Researcher: The target is two-component response regulator 24-like, from malvids, possibly a single domain of it. Its sequence: MASPSTRSYHGCDKDSDGSKRGKLSVLIVDENVLVCRVHEMLVSKLKVAKELLTETATDGKEALDLHLSGSSFDVILMEMDLPIMDGPEVTKKLRAMGVKSIIVGVTSRDSKVDREAFMAAGLDVWLEKPLTAHKLKSVVEALEKK

The starting design is a 91-residue minibinder: MKELMKEILNKEIKFGFVKDKKDLKEFAKQLEKGEVDPKKRVKEANKKNYKKYKNSDDAEEYKEFIEDRLKKSKGDIMTIVYSLKEFIDEN

Predicted structure:
């Protein structure tokens, strides 16, 4: 019988029910390794899939290189302030490549100008740090629109 | 992941940013209530500790620790402190 793969990781059109793929893949991009670990922990408490797979990157070029090497993710948590290549730049490049992931900004930036610039680059959701379970409901809502 | 949290908590105590686990949980509560500025607390702790550690066997480690803490945003400090409190509560 044919392979179970029916589409790319862009967006989440498969339920986590036992009759469908139960995996959610998340890329967490933040220069602070401890923040990445905390964000992994917070995401792991979401109950949107049977299995959660996470990866981390500490700069924008690393995040881009993961995609160039063939990795894909359902959700990307992206800091705006990243070394080497910042969040808006890497987001724009990912969208130009056809990446359809839900890209969530998780940042200490709090200005309207910064929010608008990141959204214009292709961001789906803007969240201010600290990331919390309550704020992650916006990510769940974005997944459910699929 | 638990080993990383344990190491970070141990450094917070070692370098005198909190006295113990109880003090860390109190700091988290103060942050939640808006009663303390985490950036100001890092600066004040450094003022108290800098001379103690700069001439010790721990000088390099202290320098790395405090430079990292001084550059962190308010949101990052709060993220770390809240996660340490949760770690303590679970272990």

Where does it sit?

Modeller: Against the target helix carrying Leu34, Arg37 and Lys45, and the nearby target loops carrying Ser108, Lys129 and Pro130. Every structure and binding effect here comes from computation rather than experiment. Residues are the binder's unless I assign them to the target.

Researcher: Is Asp68→Gln with Ile80→Val something I'd regret ordering, binding-wise?

Modeller: No, predicted binding improves, making this the running best. Gln68 brushes target Asn32, where aspartate had no steady contact, and the smaller Val80 still rests on target Leu34. Met5 gains target Met41, while Thr79 trades target Val38 for a hydrogen bond to the target's Leu131 backbone. These shifts may help, but neither mutation can be credited alone.

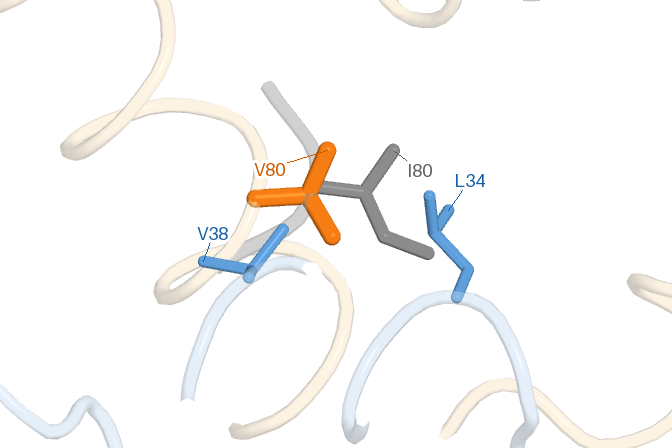
Ile80→Val beside target Leu34 and Val38, with the old side chain gray, the new one orange and target residues blue. These views use one predicted model apiece and draw its polar contacts as dashes; a bond that most other predictions lack is treated as absent in the text.

Researcher: Does the Gln68→Phe, Lys72→Glu variant hold on more tightly?

Modeller: Seemingly not; its predicted grip loosens greatly. Both original residues graze target Asn32, and Lys72 also grazes target Leu34. A bulky ring or reversed charge may fit badly there, but the variant has no reliable placement to inspect.

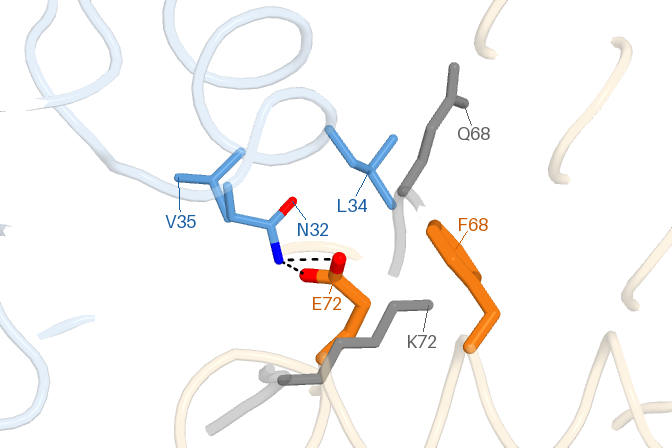
Gln68→Phe and Lys72→Glu near target Asn32, Leu34 and Val35.

Researcher: Does Met1→Ala with Asp76→Leu improve binding?

Modeller: No, predicted binding is far worse, with no trustworthy pose. Met1 lies against target Glu40 and Met41, and Asp76 forms a salt bridge with target Lys129. Alanine lacks the reach and leucine the charge, so either loss could matter.

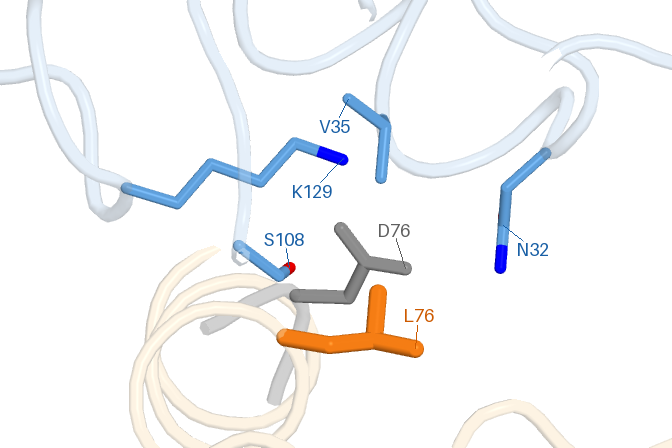
Asp76→Leu near target Val35 and Lys129.

Researcher: Determine whether binding rises after Leu4→Ala and Glu86→Arg.

Modeller: No, it is predicted to fall sharply, and the binder's position becomes uncertain. Leu4 leans on target Arg37, and Glu86 sits just within reach of target Lys45. Alanine probably sacrifices packing, while arginine would bring like charges together.

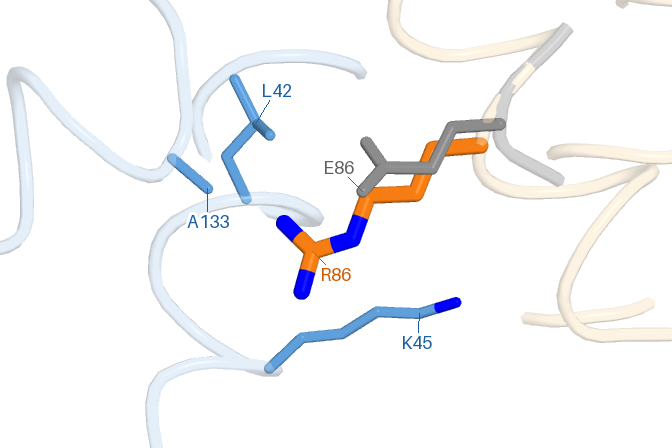
Glu86→Arg near target Leu42 and Lys45.

Researcher: Tell me if Ser73→Val with Glu90→Tyr compromises binding.

Modeller: Yes, severely in the prediction, leaving no dependable pose. Loop residue Ser73 hydrogen-bonds to target Ser108, and Glu90 pairs with target Lys45. Valine has no hydroxyl and tyrosine no charge, so presumably both links go.

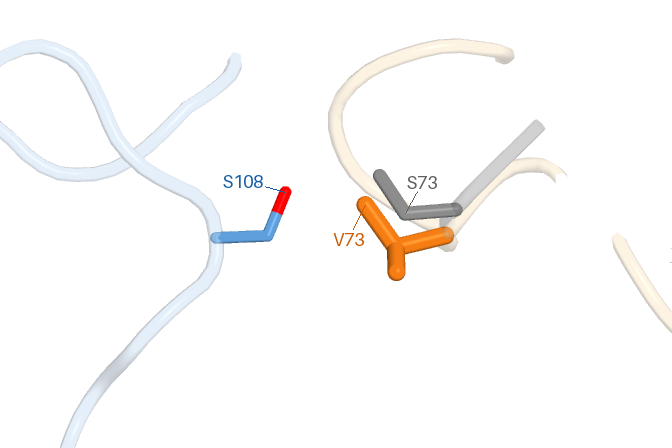
Ser73→Val beside target Ser108.

Researcher: Would I regret ordering Ser73→Arg with Asp76→Thr?

Modeller: Probably; computed binding gets far worse, again without a clear placement. Arginine may be too long to replace serine's bond to target Ser108, and neutral threonine cannot keep the salt bridge to target Lys129.

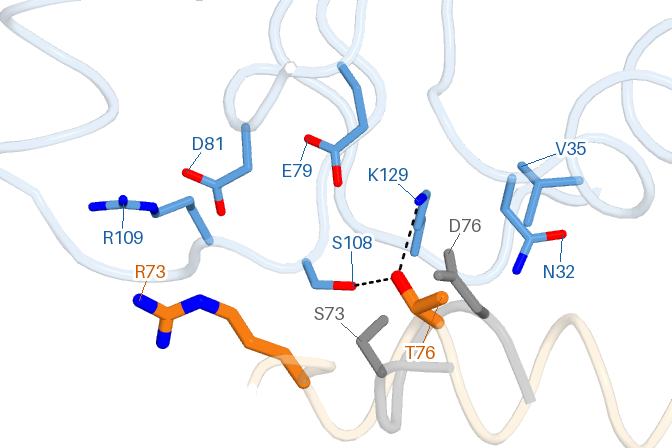
Ser73→Arg and Asp76→Thr near target Ser108 and Lys129.

Researcher: Does the Glu12→Met, Lys72→Met variant grip more tightly?

Modeller: Seemingly yes; its predicted grip is far tighter, and it becomes the running best. Position 12 loses its faint touch on target Leu34. Met72 skims target Asn32 and Leu34, as lysine did, plus target Val35, and an uncharged chain plausibly suits that greasy patch. Elsewhere, Glu7 gains a salt bridge to target Arg37 and Thr79 settles against target Leu131. Each mutation's share is unknown.

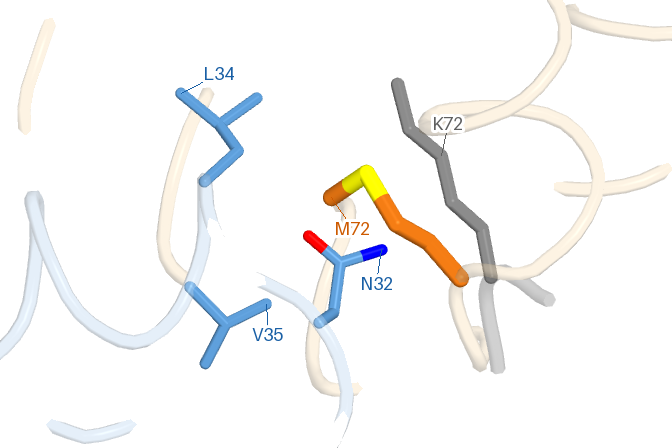
Lys72→Met near target Asn32, Leu34 and Val35.

Researcher: Does Met5→Ile with Glu7→Lys improve binding?

Modeller: No, it makes modelled binding worse. In the first helix, Ile5 keeps methionine's contact with target Met41, but Lys7 loses the salt bridge to target Arg37. The charge reversal seems the likelier cause, though it isn't isolated.

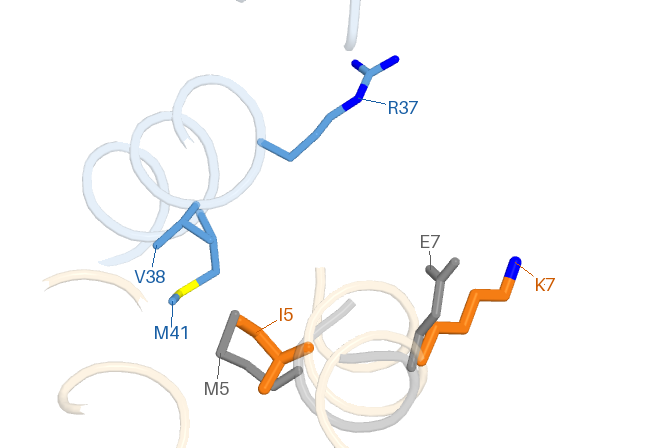
Met5→Ile and Glu7→Lys near target Arg37 and Met41.

Researcher: Determine whether binding rises after Met5→Phe and Gln68→Arg.

Modeller: No, predicted binding falls. Phe5 keeps target Met41 and adds target Val38, while Arg68 retains the backbone hydrogen bond that Gln68 now makes to target Asn32. The contacts don't explain the decline.

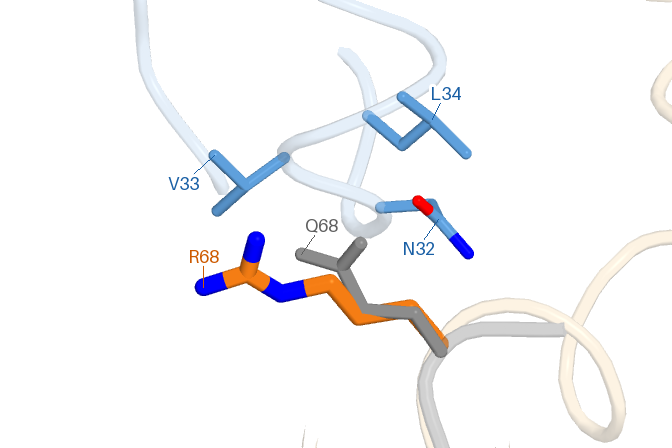
Gln68→Arg near target Asn32, Val33 and Leu34.

Researcher: Tell me if Ile8→Ala with Glu90→Gln compromises binding.

Modeller: Yes, the expected loss is large. Ala8 hardly reaches target Leu34, which isoleucine covered, and Gln90 offers target Lys45 a hydrogen bond instead of a salt bridge. Glu7's bridge to target Arg37 also goes. Poorer packing and charge pairing may both contribute.

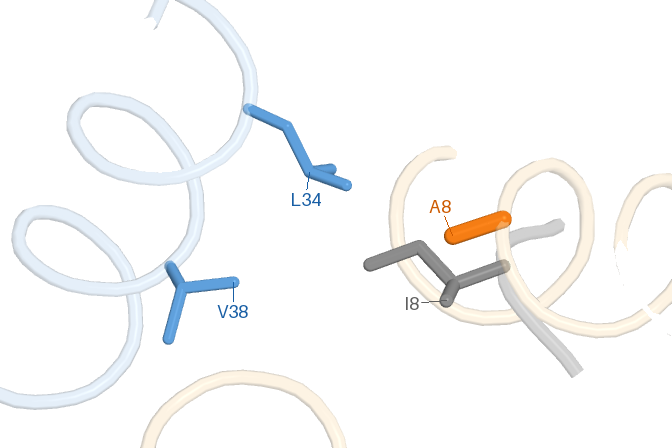
Ile8→Ala near target Leu34 and Val38.

Researcher: Is Met72→Tyr with Gly75→Tyr an order I'd regret?

Modeller: Probably; predicted binding gets far worse. Light touches become firmer contacts, Tyr72 with target Asn32 and Tyr75 with target Ser108 and Lys129. However, Gln68 loses its hydrogen bond to target Asn32, and Thr79 loses both its bond and its packing with target Leu131. The rings may wedge the surfaces apart.

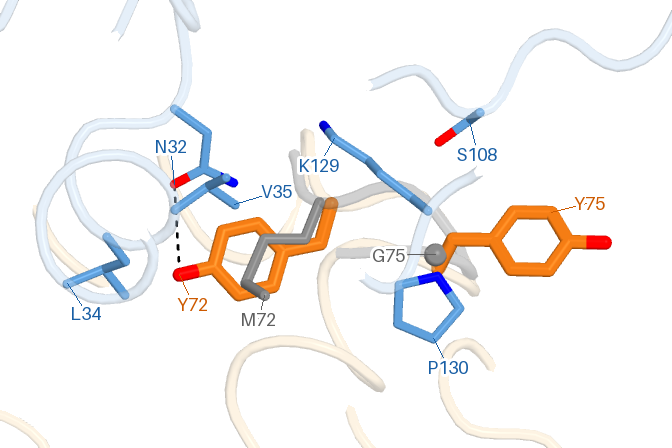
Met72→Tyr and Gly75→Tyr near target Asn32, Ser108 and Lys129.

Researcher: Does the Met1→Thr, Gln68→Leu variant hold on more tightly?

Modeller: Seemingly not; its modelled grip loosens. Leu68 keeps the backbone bond to target Asn32 and adds contact with target Val33. But Met1 rested on target Met41 and Ser44, whereas the shorter threonine only grazes the former, a loss that may outweigh the gain.

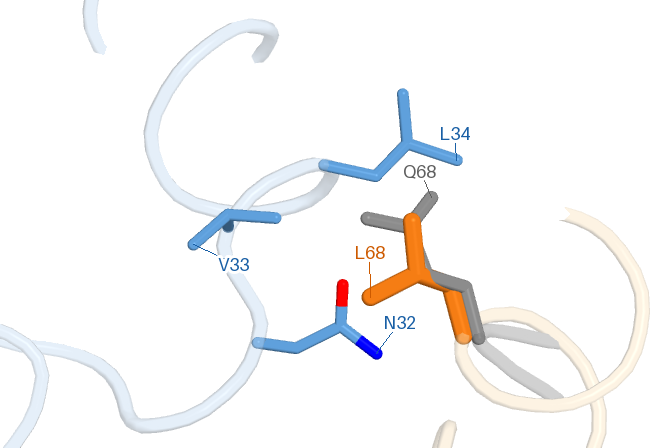
Gln68→Leu near target Asn32, Val33 and Leu34.

Researcher: Does Arg69→Tyr with Ile88→Leu improve binding?

Modeller: Yes, predicted binding improves, and this becomes the running best. Tyr69, in the fourth helix, lies against target Leu34, which arginine scarcely reached, and Met72 now nestles against target Asn32, Leu34 and Val35. Position 88 has no steady target contact either way. Better burial of this hydrophobic patch is a reasonable explanation, though Leu88 could contribute indirectly.

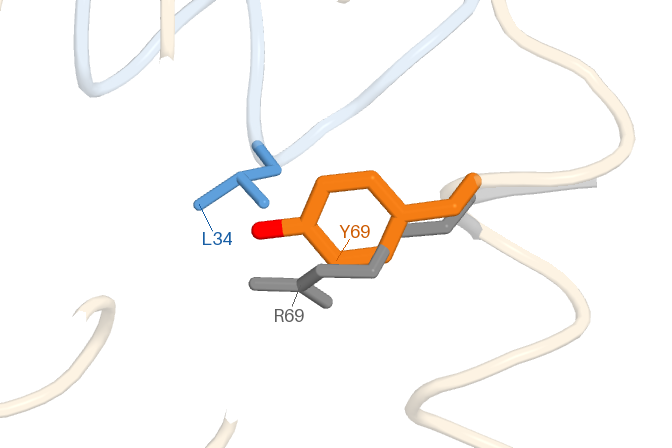
Arg69→Tyr beside target Leu34.

Researcher: Determine whether binding rises after Lys71→Asn and Tyr82→Trp.

Modeller: No, computed binding falls steeply. Asn71 loses lysine's slight touch on target Asn32, and Trp82 meets target Thr132 instead of target Pro130. Thr79's packing with target Leu131 goes too, as does a salt bridge between Glu86 and target Lys45. The larger ring may unseat the fifth helix.

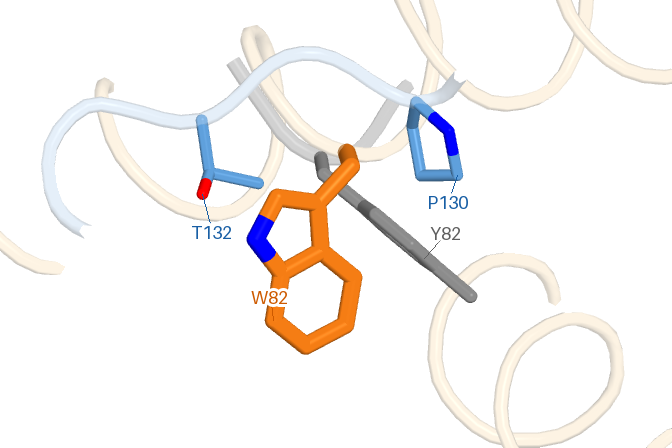
Tyr82→Trp near target Pro130 and Thr132.

Researcher: Tell me if Leu4→His with Glu90→Tyr compromises binding.

Modeller: Yes, binding is predicted to weaken. His4 lies on target Arg37 as leucine did, but Tyr90 gives up the salt bridge to target Lys45 without a steady replacement. That suggests the charge matters, although position 90 never changes alone.

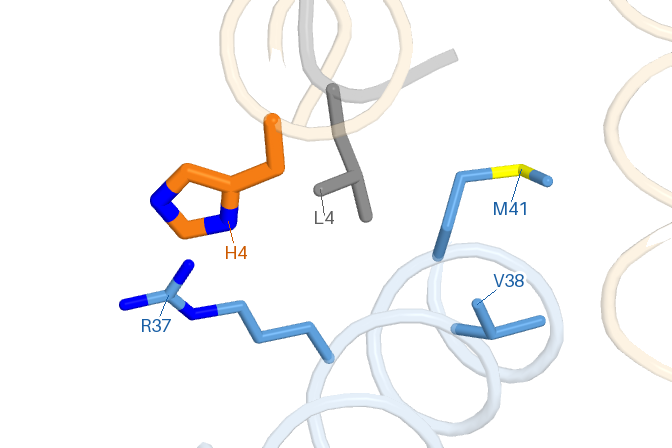
Leu4→His near target Arg37, Val38 and Met41.

Researcher: Would I regret ordering Gln68→Ser with Thr79→Asp?

Modeller: Probably; predicted binding gets far worse. Ser68 loses the backbone bond to target Asn32. Asp79 keeps the bond to the target's Leu131 backbone and adds one to target His39, but its packing moves from target Pro130 and Leu131 to target His39 and Lys129. Burying a charge there may cost more than the new bond repays.

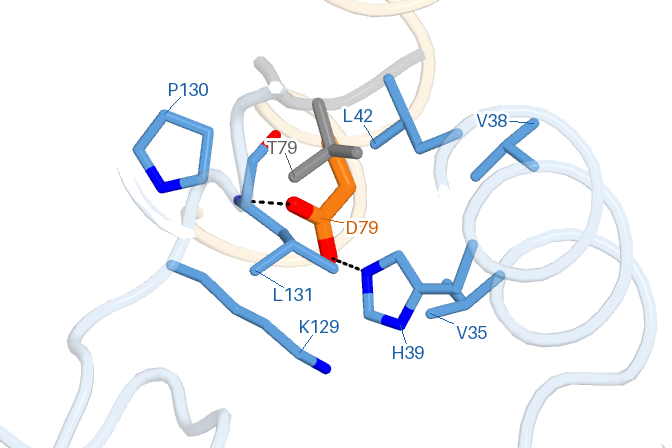
Thr79→Asp near target His39, Lys129, Pro130 and Leu131.

Researcher: Which design comes out best overall?

Modeller: The one carrying Glu12→Met, Asp68→Gln, Arg69→Tyr, Lys72→Met, Ile80→Val and Ile88→Leu, predicted to bind far better than the start. Its sequence: MKELMKEILNKMIKFGFVKDKKDLKEFAKQLEKGEVDPKKRVKEANKKNYKKYKNSDDAEEYKEFIEQYLKMSKGDIMTVVYSLKEFLDEN

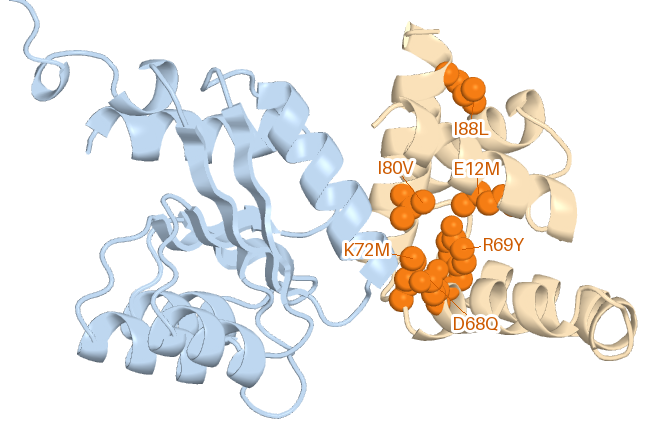
The final complex, with the target pale blue, the binder pale orange and side chains that differ from the start as orange spheres.

Researcher: What does this target want from a binder?

Modeller: The mutations come in pairs, so individual preferences are inferences. The predictions favor hydrophobic cover around target Leu34, from Ile8, Tyr69 and Met72, and methionines at positions 1 and 5 against target Met41. They favor acids facing the target's positive charges: Glu7 for target Arg37, Asp76 for target Lys129, and Glu86 and Glu90 for target Lys45. Along the target's loops, they favor small, neutral hydrogen-bonding residues, Ser73 at target Ser108 and Thr79 at target Leu131, with Tyr82 on target Pro130.

They disfavor neutralizing or reversing those acids, trimming the first helix's hydrophobic side chains, adding bulk at positions 73, 75 or 82, and putting an acid at 79, even where the change brings new contacts.